# Fitting two helices to a TetR/AcrR regulator

How does a small protein cover a greasy surface while satisfying the charged and polar groups scattered around it? That is the problem posed by this site on a TetR/AcrR family transcriptional regulator from Actinomycetes, where leucines, valines and a tryptophan lie among arginines, glutamates and serines.

The target sequence: MSTDEHTSRVNASRRQSRARVITMARILLPTWDGSLPALTAELRREAGLTDGAFRTLFPGDRDLLHAVDHELLEECAQRVRSAAESFDPQAHPGEAPEVAISAALAQARPLDWSSLTIRLRERQLAASTGARSEDVIESERAFLPALLEAFELLLSRIGRRFEWQPALGVRVVILTYERSFESWIASGGNEKSFPESSYVRHTLPALLLGVSRPQD

Our starting binder, a 64-residue miniprotein: PPNLTPAERARAQAAREVREFRPLLRQLVEDLREYGADPEDVRVVAARATRSFFSSVRAFLRRQ

Predicted structure:
């Protein structure tokens, strides 16, 4: 086996192991009530990895959480982009802009129940480890261009664009979506009805309008 | 209460949404600050969000 073939096989094996760990983490996180070190130990055991092999994939416990977030935010951008591409402004003739935005958000489900639950659990785990905001900001900055592109496309379908500081506008939308979900669950709401909540129908559209302007 | 008129129901809904919005906005401001956003930009976004939200509430009440 050539050196190039060996390197390629090792890299493919690492990618497969990494993907397997991330998949298992997404399954465990929604109901995990232990510590972050305990979670990584369980993931290492379930994946059949030595401690050294696991740390090659995820040098620190925060790297695992960043990898999960990376996947969720990429899926978020894809959902928003898909909704924007299929959005028919003529389906809402004469309606206020917030109604169109509400319909698009309900269709897109930028963060579905699984993603929202995982991210809520991660914030709880991060608080218990003393993780700093800088680590979270660095991770999300890598995906901001994809999210910005997707939300700009969505806004353009209703004749709007982000006002100033588009990166801040996107962050406002994502953070508010997550916090609204927390409030919805805390009030006894369920996944099926969240898109119909006042948060998705009124609050989020109002915020999106507040950080955007007519395109011309 | 089960005897509310449509106008009274609309006002009650608006009041609930205002009650829910304020802590949400506070949390948003804190999150943005933790992410290192410029304090002036956070103030501007919060003001814009608030203005837009209450404009939406007024429009809802007019339609009822």
């Amino acid at each position: 086996m050539s050196t190039d073939e060996h390197t390629s096989r090792v890299n493919a094996s690492r990618r497969q192991s990494r993907a397997r760990v991330i998949t298992m983490a997404r399954i465990l996180l929604p109901t995990w009530d232990g510590s972050l070190p305990a979670l990584t130990a369980e993931l290492r055991r379930e994946a059949g990895l030595t401690d050294g092999a696991f740390r090659t994939l995820f040098p620190g416990d925060r790297d695992l959480l960043h990898a999960v977030d990376h996947e969720l935010l990429e899926e978020c951008a894809q959902r928003v982009r898909s909704a924007a591409e299929s959005f028919d402004p003529q389906a809402h003739p004469g309606e206020a802009p917030e109604v169109a935005i509400s319909a698009a958000l309900a269709q897109a489900r930028p963060l579905d129940w699984s993603s929202l639950t995982i991210r809520l659990r991660e914030r709880q785990l991060a608080a218990s480890t003393g993780a700093r905001s800088e680590d979270v900001i660095e991770s999300e900055r890598a995906f901001l261009p994809a999210l910005l592109e997707a939300f700009e496309l969505l806004l353009s379908r209703i004749g709007r664009r982000f006002e100033w500081q588009p990166a801040l506008g996107v962050r406002v939308v994502i953070l508010t979506y997550e916090r609204s979900f927390e409030s919805w669950i805390a009030s006894g709401g369920n996944e099926k009805s969240f898109p119909e909540s006042s948060y998705v129908r009124h609050t989020l559209p109002a915020l999106l309008l507040g950080v955007s302007r007519p395109q011309d | 209460p089960p005897n509310l008129t449509p106008a009274e129901r609309a006002r009650a809904q608006a009041a609930r949404e205002v009650r829910e919005f304020r802590p949400l906005l506070r949390q948003l401001v804190e999150d943005l600050r933790e992410y290192g956003a410029d304090p002036e930009d956070v103030r501007v976004v919060a003001a814009r969000a608030t203005r837009s939200f209450f404009s939406s509430v007024r429009a809802f009440l007019r339609r009822q």

Every structure here is a model, and every verdict on whether binding improves, worsens or holds comes from computation, not experiment.

The binder's first helix runs from the target's S198 and H202, past R179 and L175, to I137. Its second helix meets the target's W164, L207 and A206. Each mutant carries binder edits made on the incumbent, the best design so far, and is compared with it.

## 1. R63K

R63K is predicted to be damaging. Near the end of the second helix, the binder's arginine only grazes the target's E98, and lysine instead grazes V99. Farther off, binder L32 and Y35 lose their packing against the target's L175. Since the charge is preserved, these faint local contacts offer little explanation.

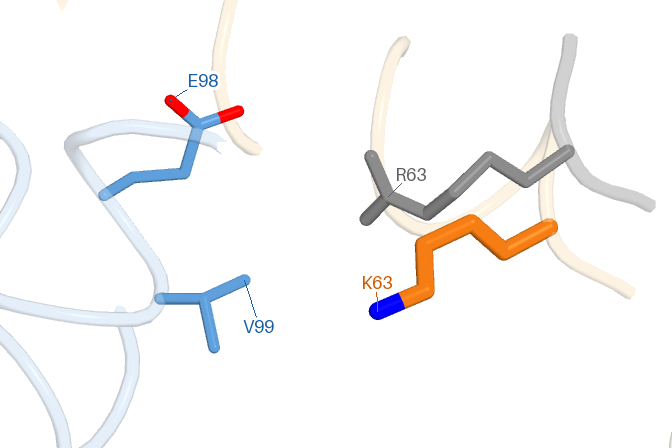
R63K beside target E98 and V99, with the old side chain gray, the new one orange and target residues blue. These views use one predicted model apiece and draw its polar contacts as dashes; the discussion ignores those that don't recur across predictions.

## 2. S56Q

S56Q is predicted to be tolerated, with affinity about unchanged. This second-helix serine hardly reaches the target's A206, whereas the longer glutamine lies against target E98 and hydrogen-bonds to the backbone of H202. But binder L28 and V45 give up some hydrophobic packing, which may offset the gain. The incumbent stays.

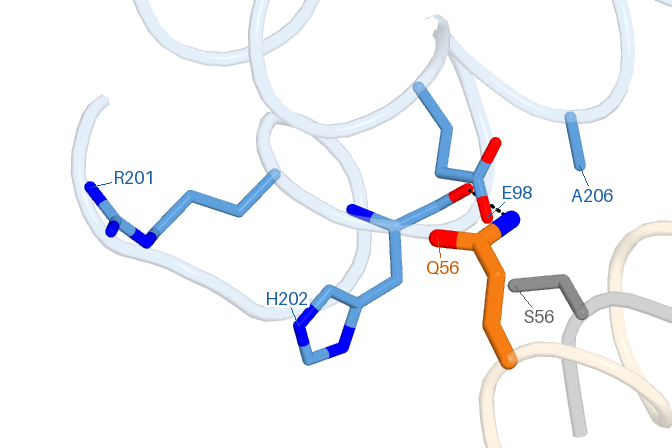
S56Q with target E98, R201, H202 and A206.

## 3. L32F/F53Y

With L32F/F53Y, predicted affinity falls. In the first helix, phenylalanine keeps leucine's contact with target L168 but exchanges L175 for R171 and V172. In the second, tyrosine rests on target H202 and T203, where phenylalanine was marginal. Meanwhile binder E17 loses its hold on H202. The extra bulk may displace useful contacts, though we cannot separate the edits.

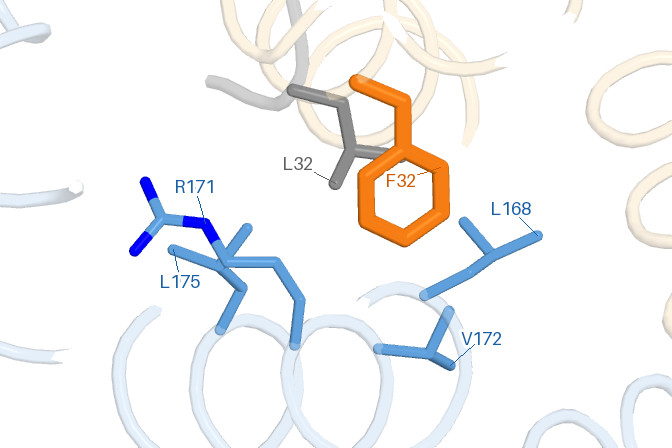
L32F with target L168, R171, V172 and L175.

## 4. E20W/G36V

E20W/G36V is expected to reduce affinity sharply. The binder's E20 had hydrogen-bonded to target S198 and leaned on Y199, while G36 sits in the loop between the helices, just brushing target I137. The mutant yields no reliable pose, so its contacts are unknown. Tryptophan might crowd a polar spot, or valine might strain a turn that needs glycine's flexibility.

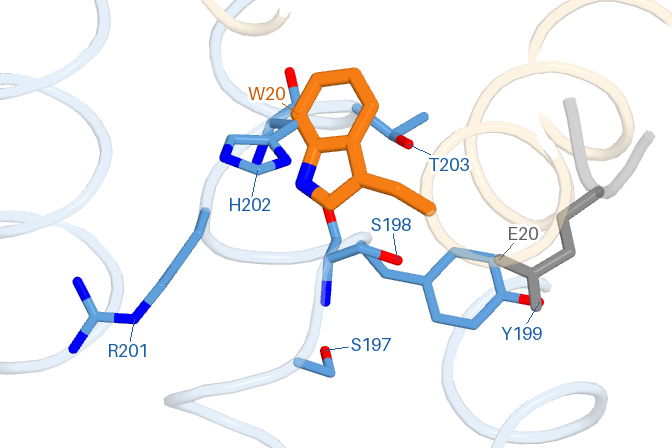
E20W, laid onto the earlier design's pose, near target S198, Y199 and H202.

## 5. E20D/D31S

Predicted binding is weaker for E20D/D31S. Both edits shorten first-helix side chains. Aspartate at 20 moves its hydrogen bond from target S198 to Y199. Serine at 31 still touches target L175 and finds a hydrogen bond to R171, but the salt bridge to R179 is gone. Losing that charge pair is a plausible cost, although neither edit is tested alone.

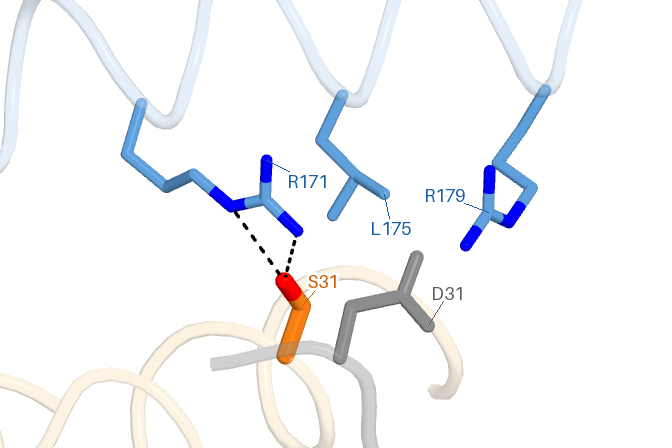
D31S with target R171, L175 and R179.

## 6. L24I

Predicted affinity drops with L24I. The binder's leucine, midway along the first helix, nestles against target T176, R179 and Y199; isoleucine keeps the latter pair and lets go of T176. Binder S52 also loses its hydrogen bond to the target backbone. These side chains are isomers, so shape probably matters: branching close to the backbone may fit this spot less well.

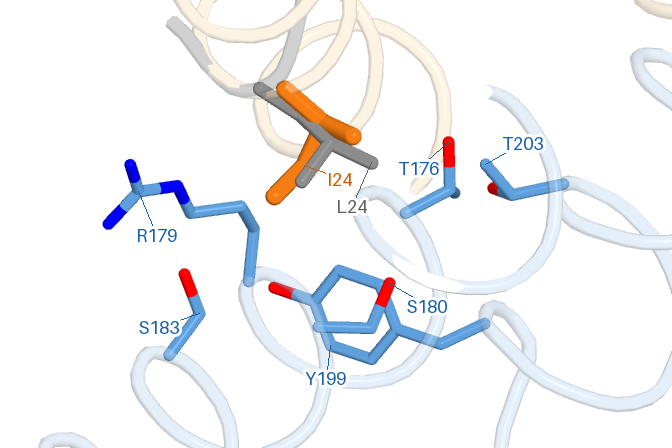
L24I among target T176, R179, S180 and Y199.

## 7. L28T/F53H

The pair L28T/F53H is predicted to be damaging. Binder L28 covers the target's V172 and L175, and threonine trades that packing for a hydrogen bond to T176. Histidine at 53, like phenylalanine, only skims target T203 and A206. Uncovering a hydrophobic patch seems the likelier cost, but the histidine may share responsibility.

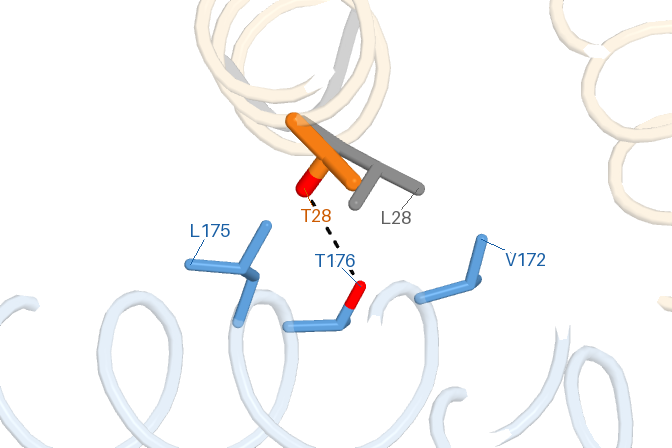
L28T with target V172, L175 and T176.

## 8. F21L/Y35Q

F21L/Y35Q is expected to reduce affinity. The binder's F21 rests on target L207, while leucine finds no lasting partner. At the end of the first helix, Y35 spreads across target V136, I137, R171 and L175, and glutamine retains only I137. Both edits remove an aromatic ring and shrink the covered surface, so either could account for the result.

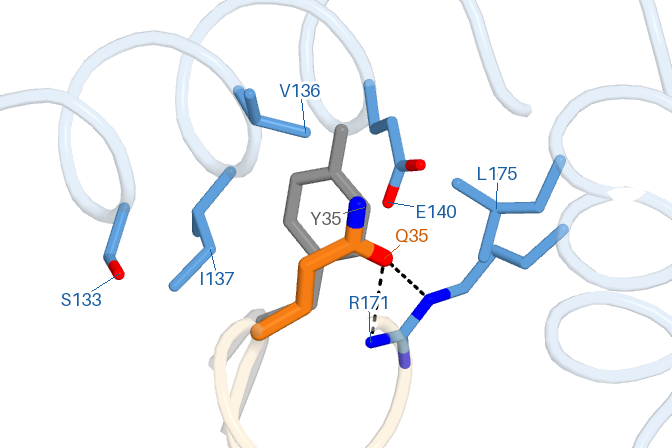
Y35Q with target V136, I137, R171 and L175.

## 9. V44E/F53Y

For V44E/F53Y, predicted binding weakens. Glutamate at 44, early in the second helix, lies on target W164 just as valine does. Tyrosine at 53 this time stays at the fringe of target T203 and A206. Elsewhere, binder E17 loses its hydrogen bond to target H202, and L32 slips off L175. Contacts at the edited positions do not explain the decline.

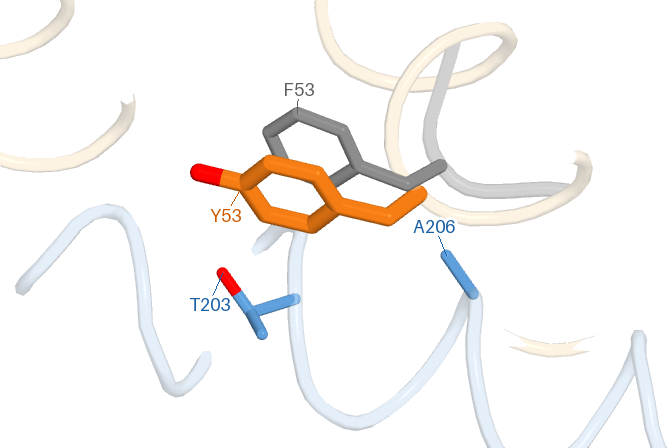
F53Y beside target T203 and A206.

## 10. R48Q/R63N

Predicted affinity falls steeply with R48Q/R63N. In the second helix, the binder's R48 forms a salt bridge with target E163 and lies along W164 and G210. Glutamine, shorter and neutral, keeps only W164. Asparagine at 63 loses even the faint contact with target E98. The broken salt bridge is an attractive explanation, but position 63 has already proved sensitive by itself.

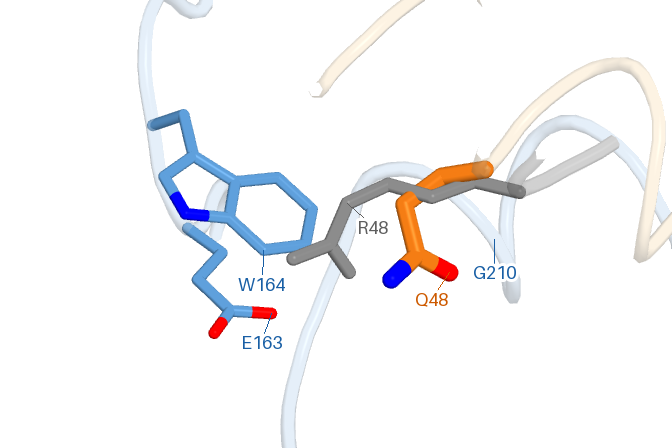
R48Q with target E163, W164 and G210.

## 11. S52I

S52I gives weaker predicted binding. This second-helix serine hydrogen-bonds to the backbone of the target's A206. Isoleucine packs against target A206 and L209 but has no hydroxyl to offer. We can infer that this stretch of backbone prefers a small polar partner to additional hydrophobic bulk.

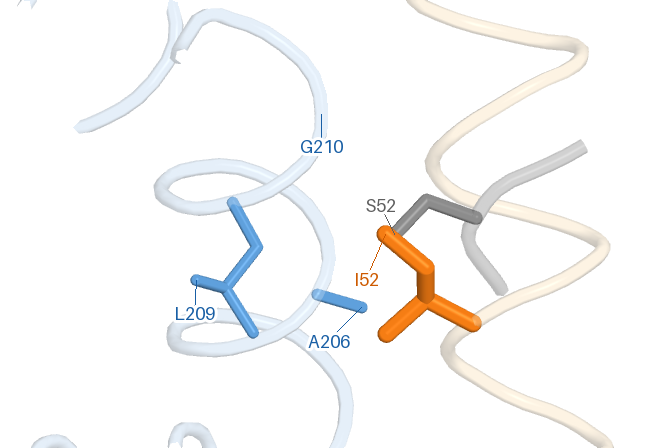
S52I with target A206, L209 and G210.

## 12. E17D/V44E

E17D/V44E is predicted to be advantageous and becomes the incumbent. The shorter acid at 17 leaves target H202 and hydrogen-bonds to S198. Binder Q13 now bonds to S198 too, and binder F60 settles against H202. Glutamate at 44 again keeps target W164.

Because V44E also appears in an unfavorable pair, it is tempting to credit E17D and the rearranged polar contacts. Neither edit is isolated, however, and both are carried forward.

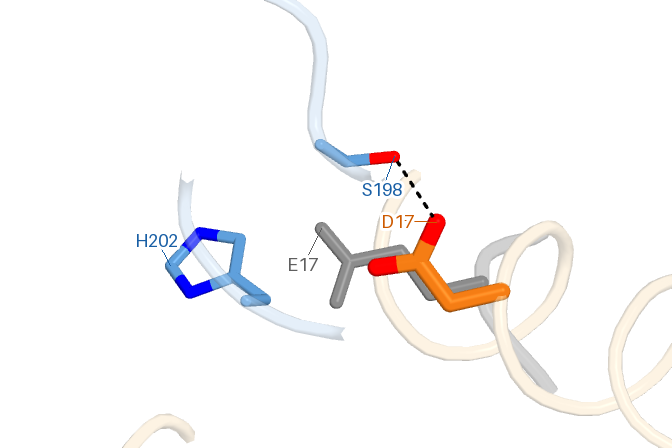
E17D with target S198 and H202.

## 13. F21H

With F21H, predicted binding is much weaker. In the incumbent, this first-helix phenylalanine only brushes target L207. Histidine makes hydrogen bonds to target S198 and T203 and packs against Y199, which looks promising on paper. Yet binder Q13 loses its bond to S198, E20 its bond to Y199, and F60 its contact with H202. The histidine appears to compete with its neighbors, and may also pay for shedding water.

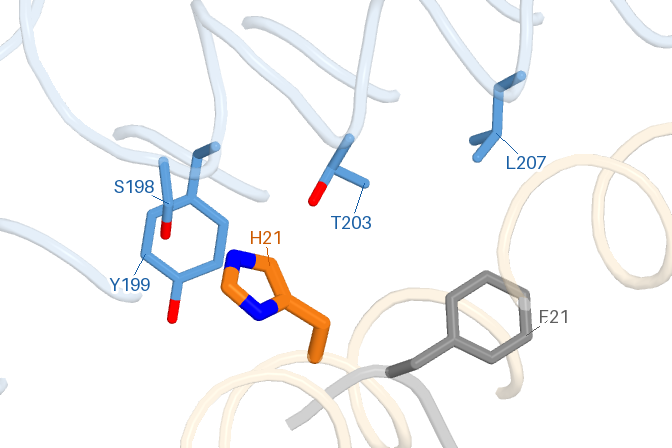
F21H with target S198, Y199, T203 and L207.

## 14. A49L

Predicted affinity rises with A49L. The binder's alanine, midway along the second helix, scarcely reaches target L207. Leucine packs against both L207 and V172, and binder S56 gains contact with target A206. The larger side chain probably fills spare hydrophobic space without evicting a polar partner. This mutant, E17D/V44E/A49L, is now the incumbent.

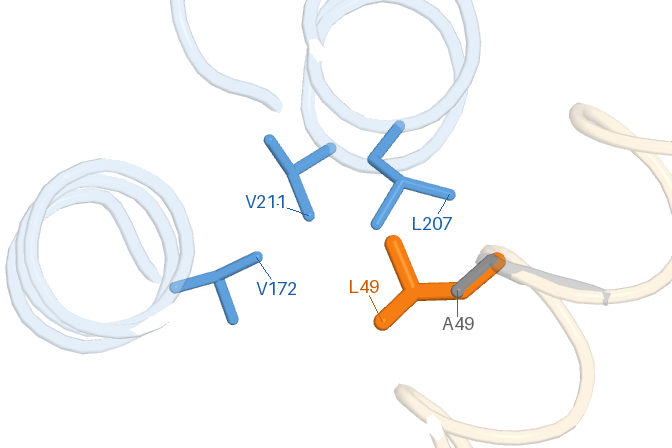
A49L with target V172, L207 and V211.

## 15. R63L

R63L is expected to lower affinity. The binder's arginine hovers at the edge of target A96, E98 and V99, whereas leucine makes no persistent contact. Binder Y35 also loses target I137. Attraction to E98 could contribute, but lysine keeps the charge and also fares worse, so the preference for arginine remains largely unexplained.

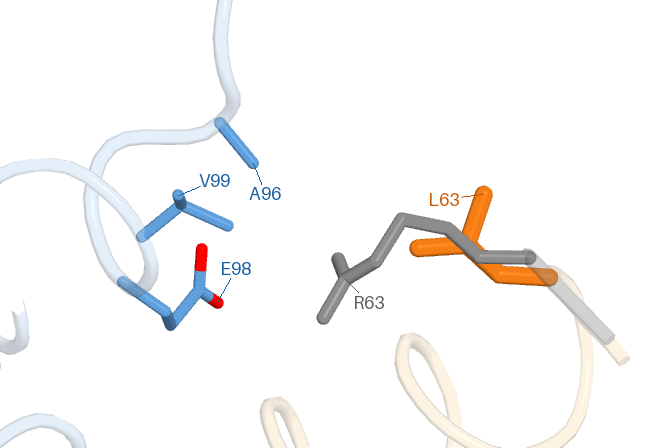
R63L near target A96, E98 and V99.

## 16. D41N/S52D

D41N/S52D is predicted to be severely damaging. At the start of the second helix, asparagine preserves aspartate's hydrogen bond to target Q165 but loses W164. Aspartate at 52 touches target A206 without serine's bonds to the backbone of A206 and G210. A carboxylate cannot donate to backbone carbonyls and may be repelled by them, although D41N could contribute as well.

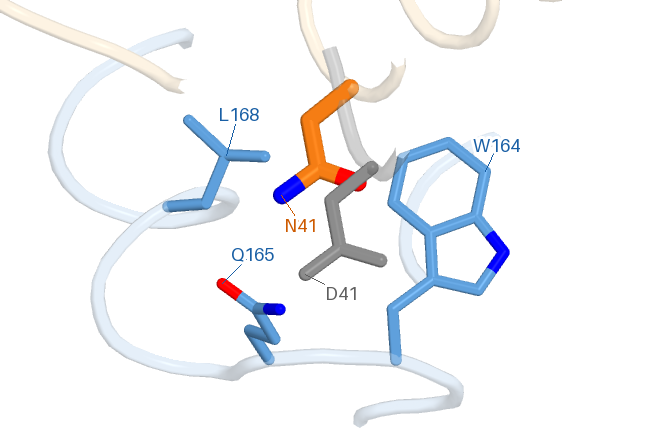
D41N with target W164, Q165 and L168.

## 17. D17G/S52G

Predicted affinity declines with D17G/S52G, and the incumbent stands. Glycine at 17 gives up the hydrogen bond to target S198, and glycine at 52 those to the backbone of target A206 and G210. Binder Q13 and E20 switch partners, apparently without making up the difference. Glycine also tends to destabilize helices, so either edit may cost more than its contacts.

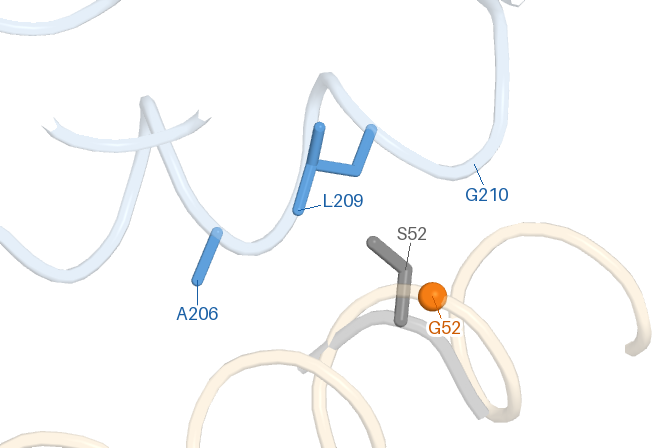
S52G with target A206, L209 and G210.

## What this target asks of a binder

The best design is E17D/V44E/A49L, with a confidently modelled interface and much stronger predicted binding than the start.

Its sequence: PPNLTPAERARAQAARDVREFRPLLRQLVEDLREYGADPEDVREVAARLTRSFFSSVRAFLRRQ

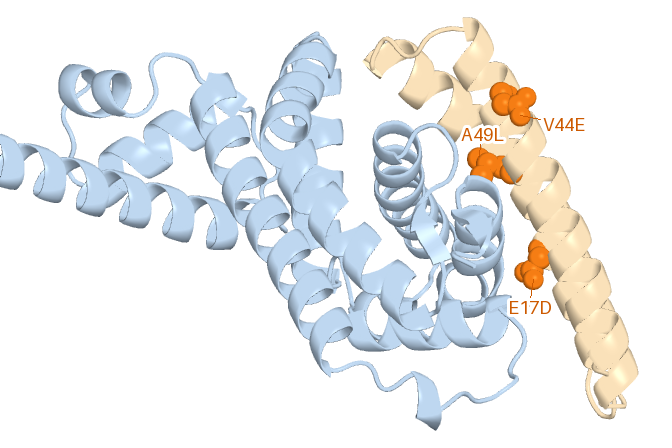
The final complex, with the target pale blue, the binder pale orange and side chains that differ from the start as orange spheres.

The predictions favor a hydrophobic center: binder L24, L28, L32 and Y35 along the target surface from R179 through L175 to I137, with V45 and L49 covering target L168, V172 and L207. The clearest single lessons here are leucine over alanine at 49 and leucine over isoleucine at 24.

Around that center, they favor matched polar partners. Binder D31 pairs with target R179, R48 with E163, and D41 with Q165, while Q13, D17 and E20 engage S198 and Y199. Support for these comes from the modelled contacts and from combined edits, as it does for E44 beside target W164. Binder position 52 seems to need a small hydrogen-bond donor for the target backbone, since every mutant replacing its serine fares worse. Position 56 accepts serine or glutamine.

The predictions argue against histidine at 21, bulk or negative charge at 52, and replacing R63, however slight its contacts look. They also suggest caution in stripping aromatic rings, breaking salt bridges or altering the loop glycine. A new contact appears most useful when it fills vacant space and leaves its neighbors' partners in place.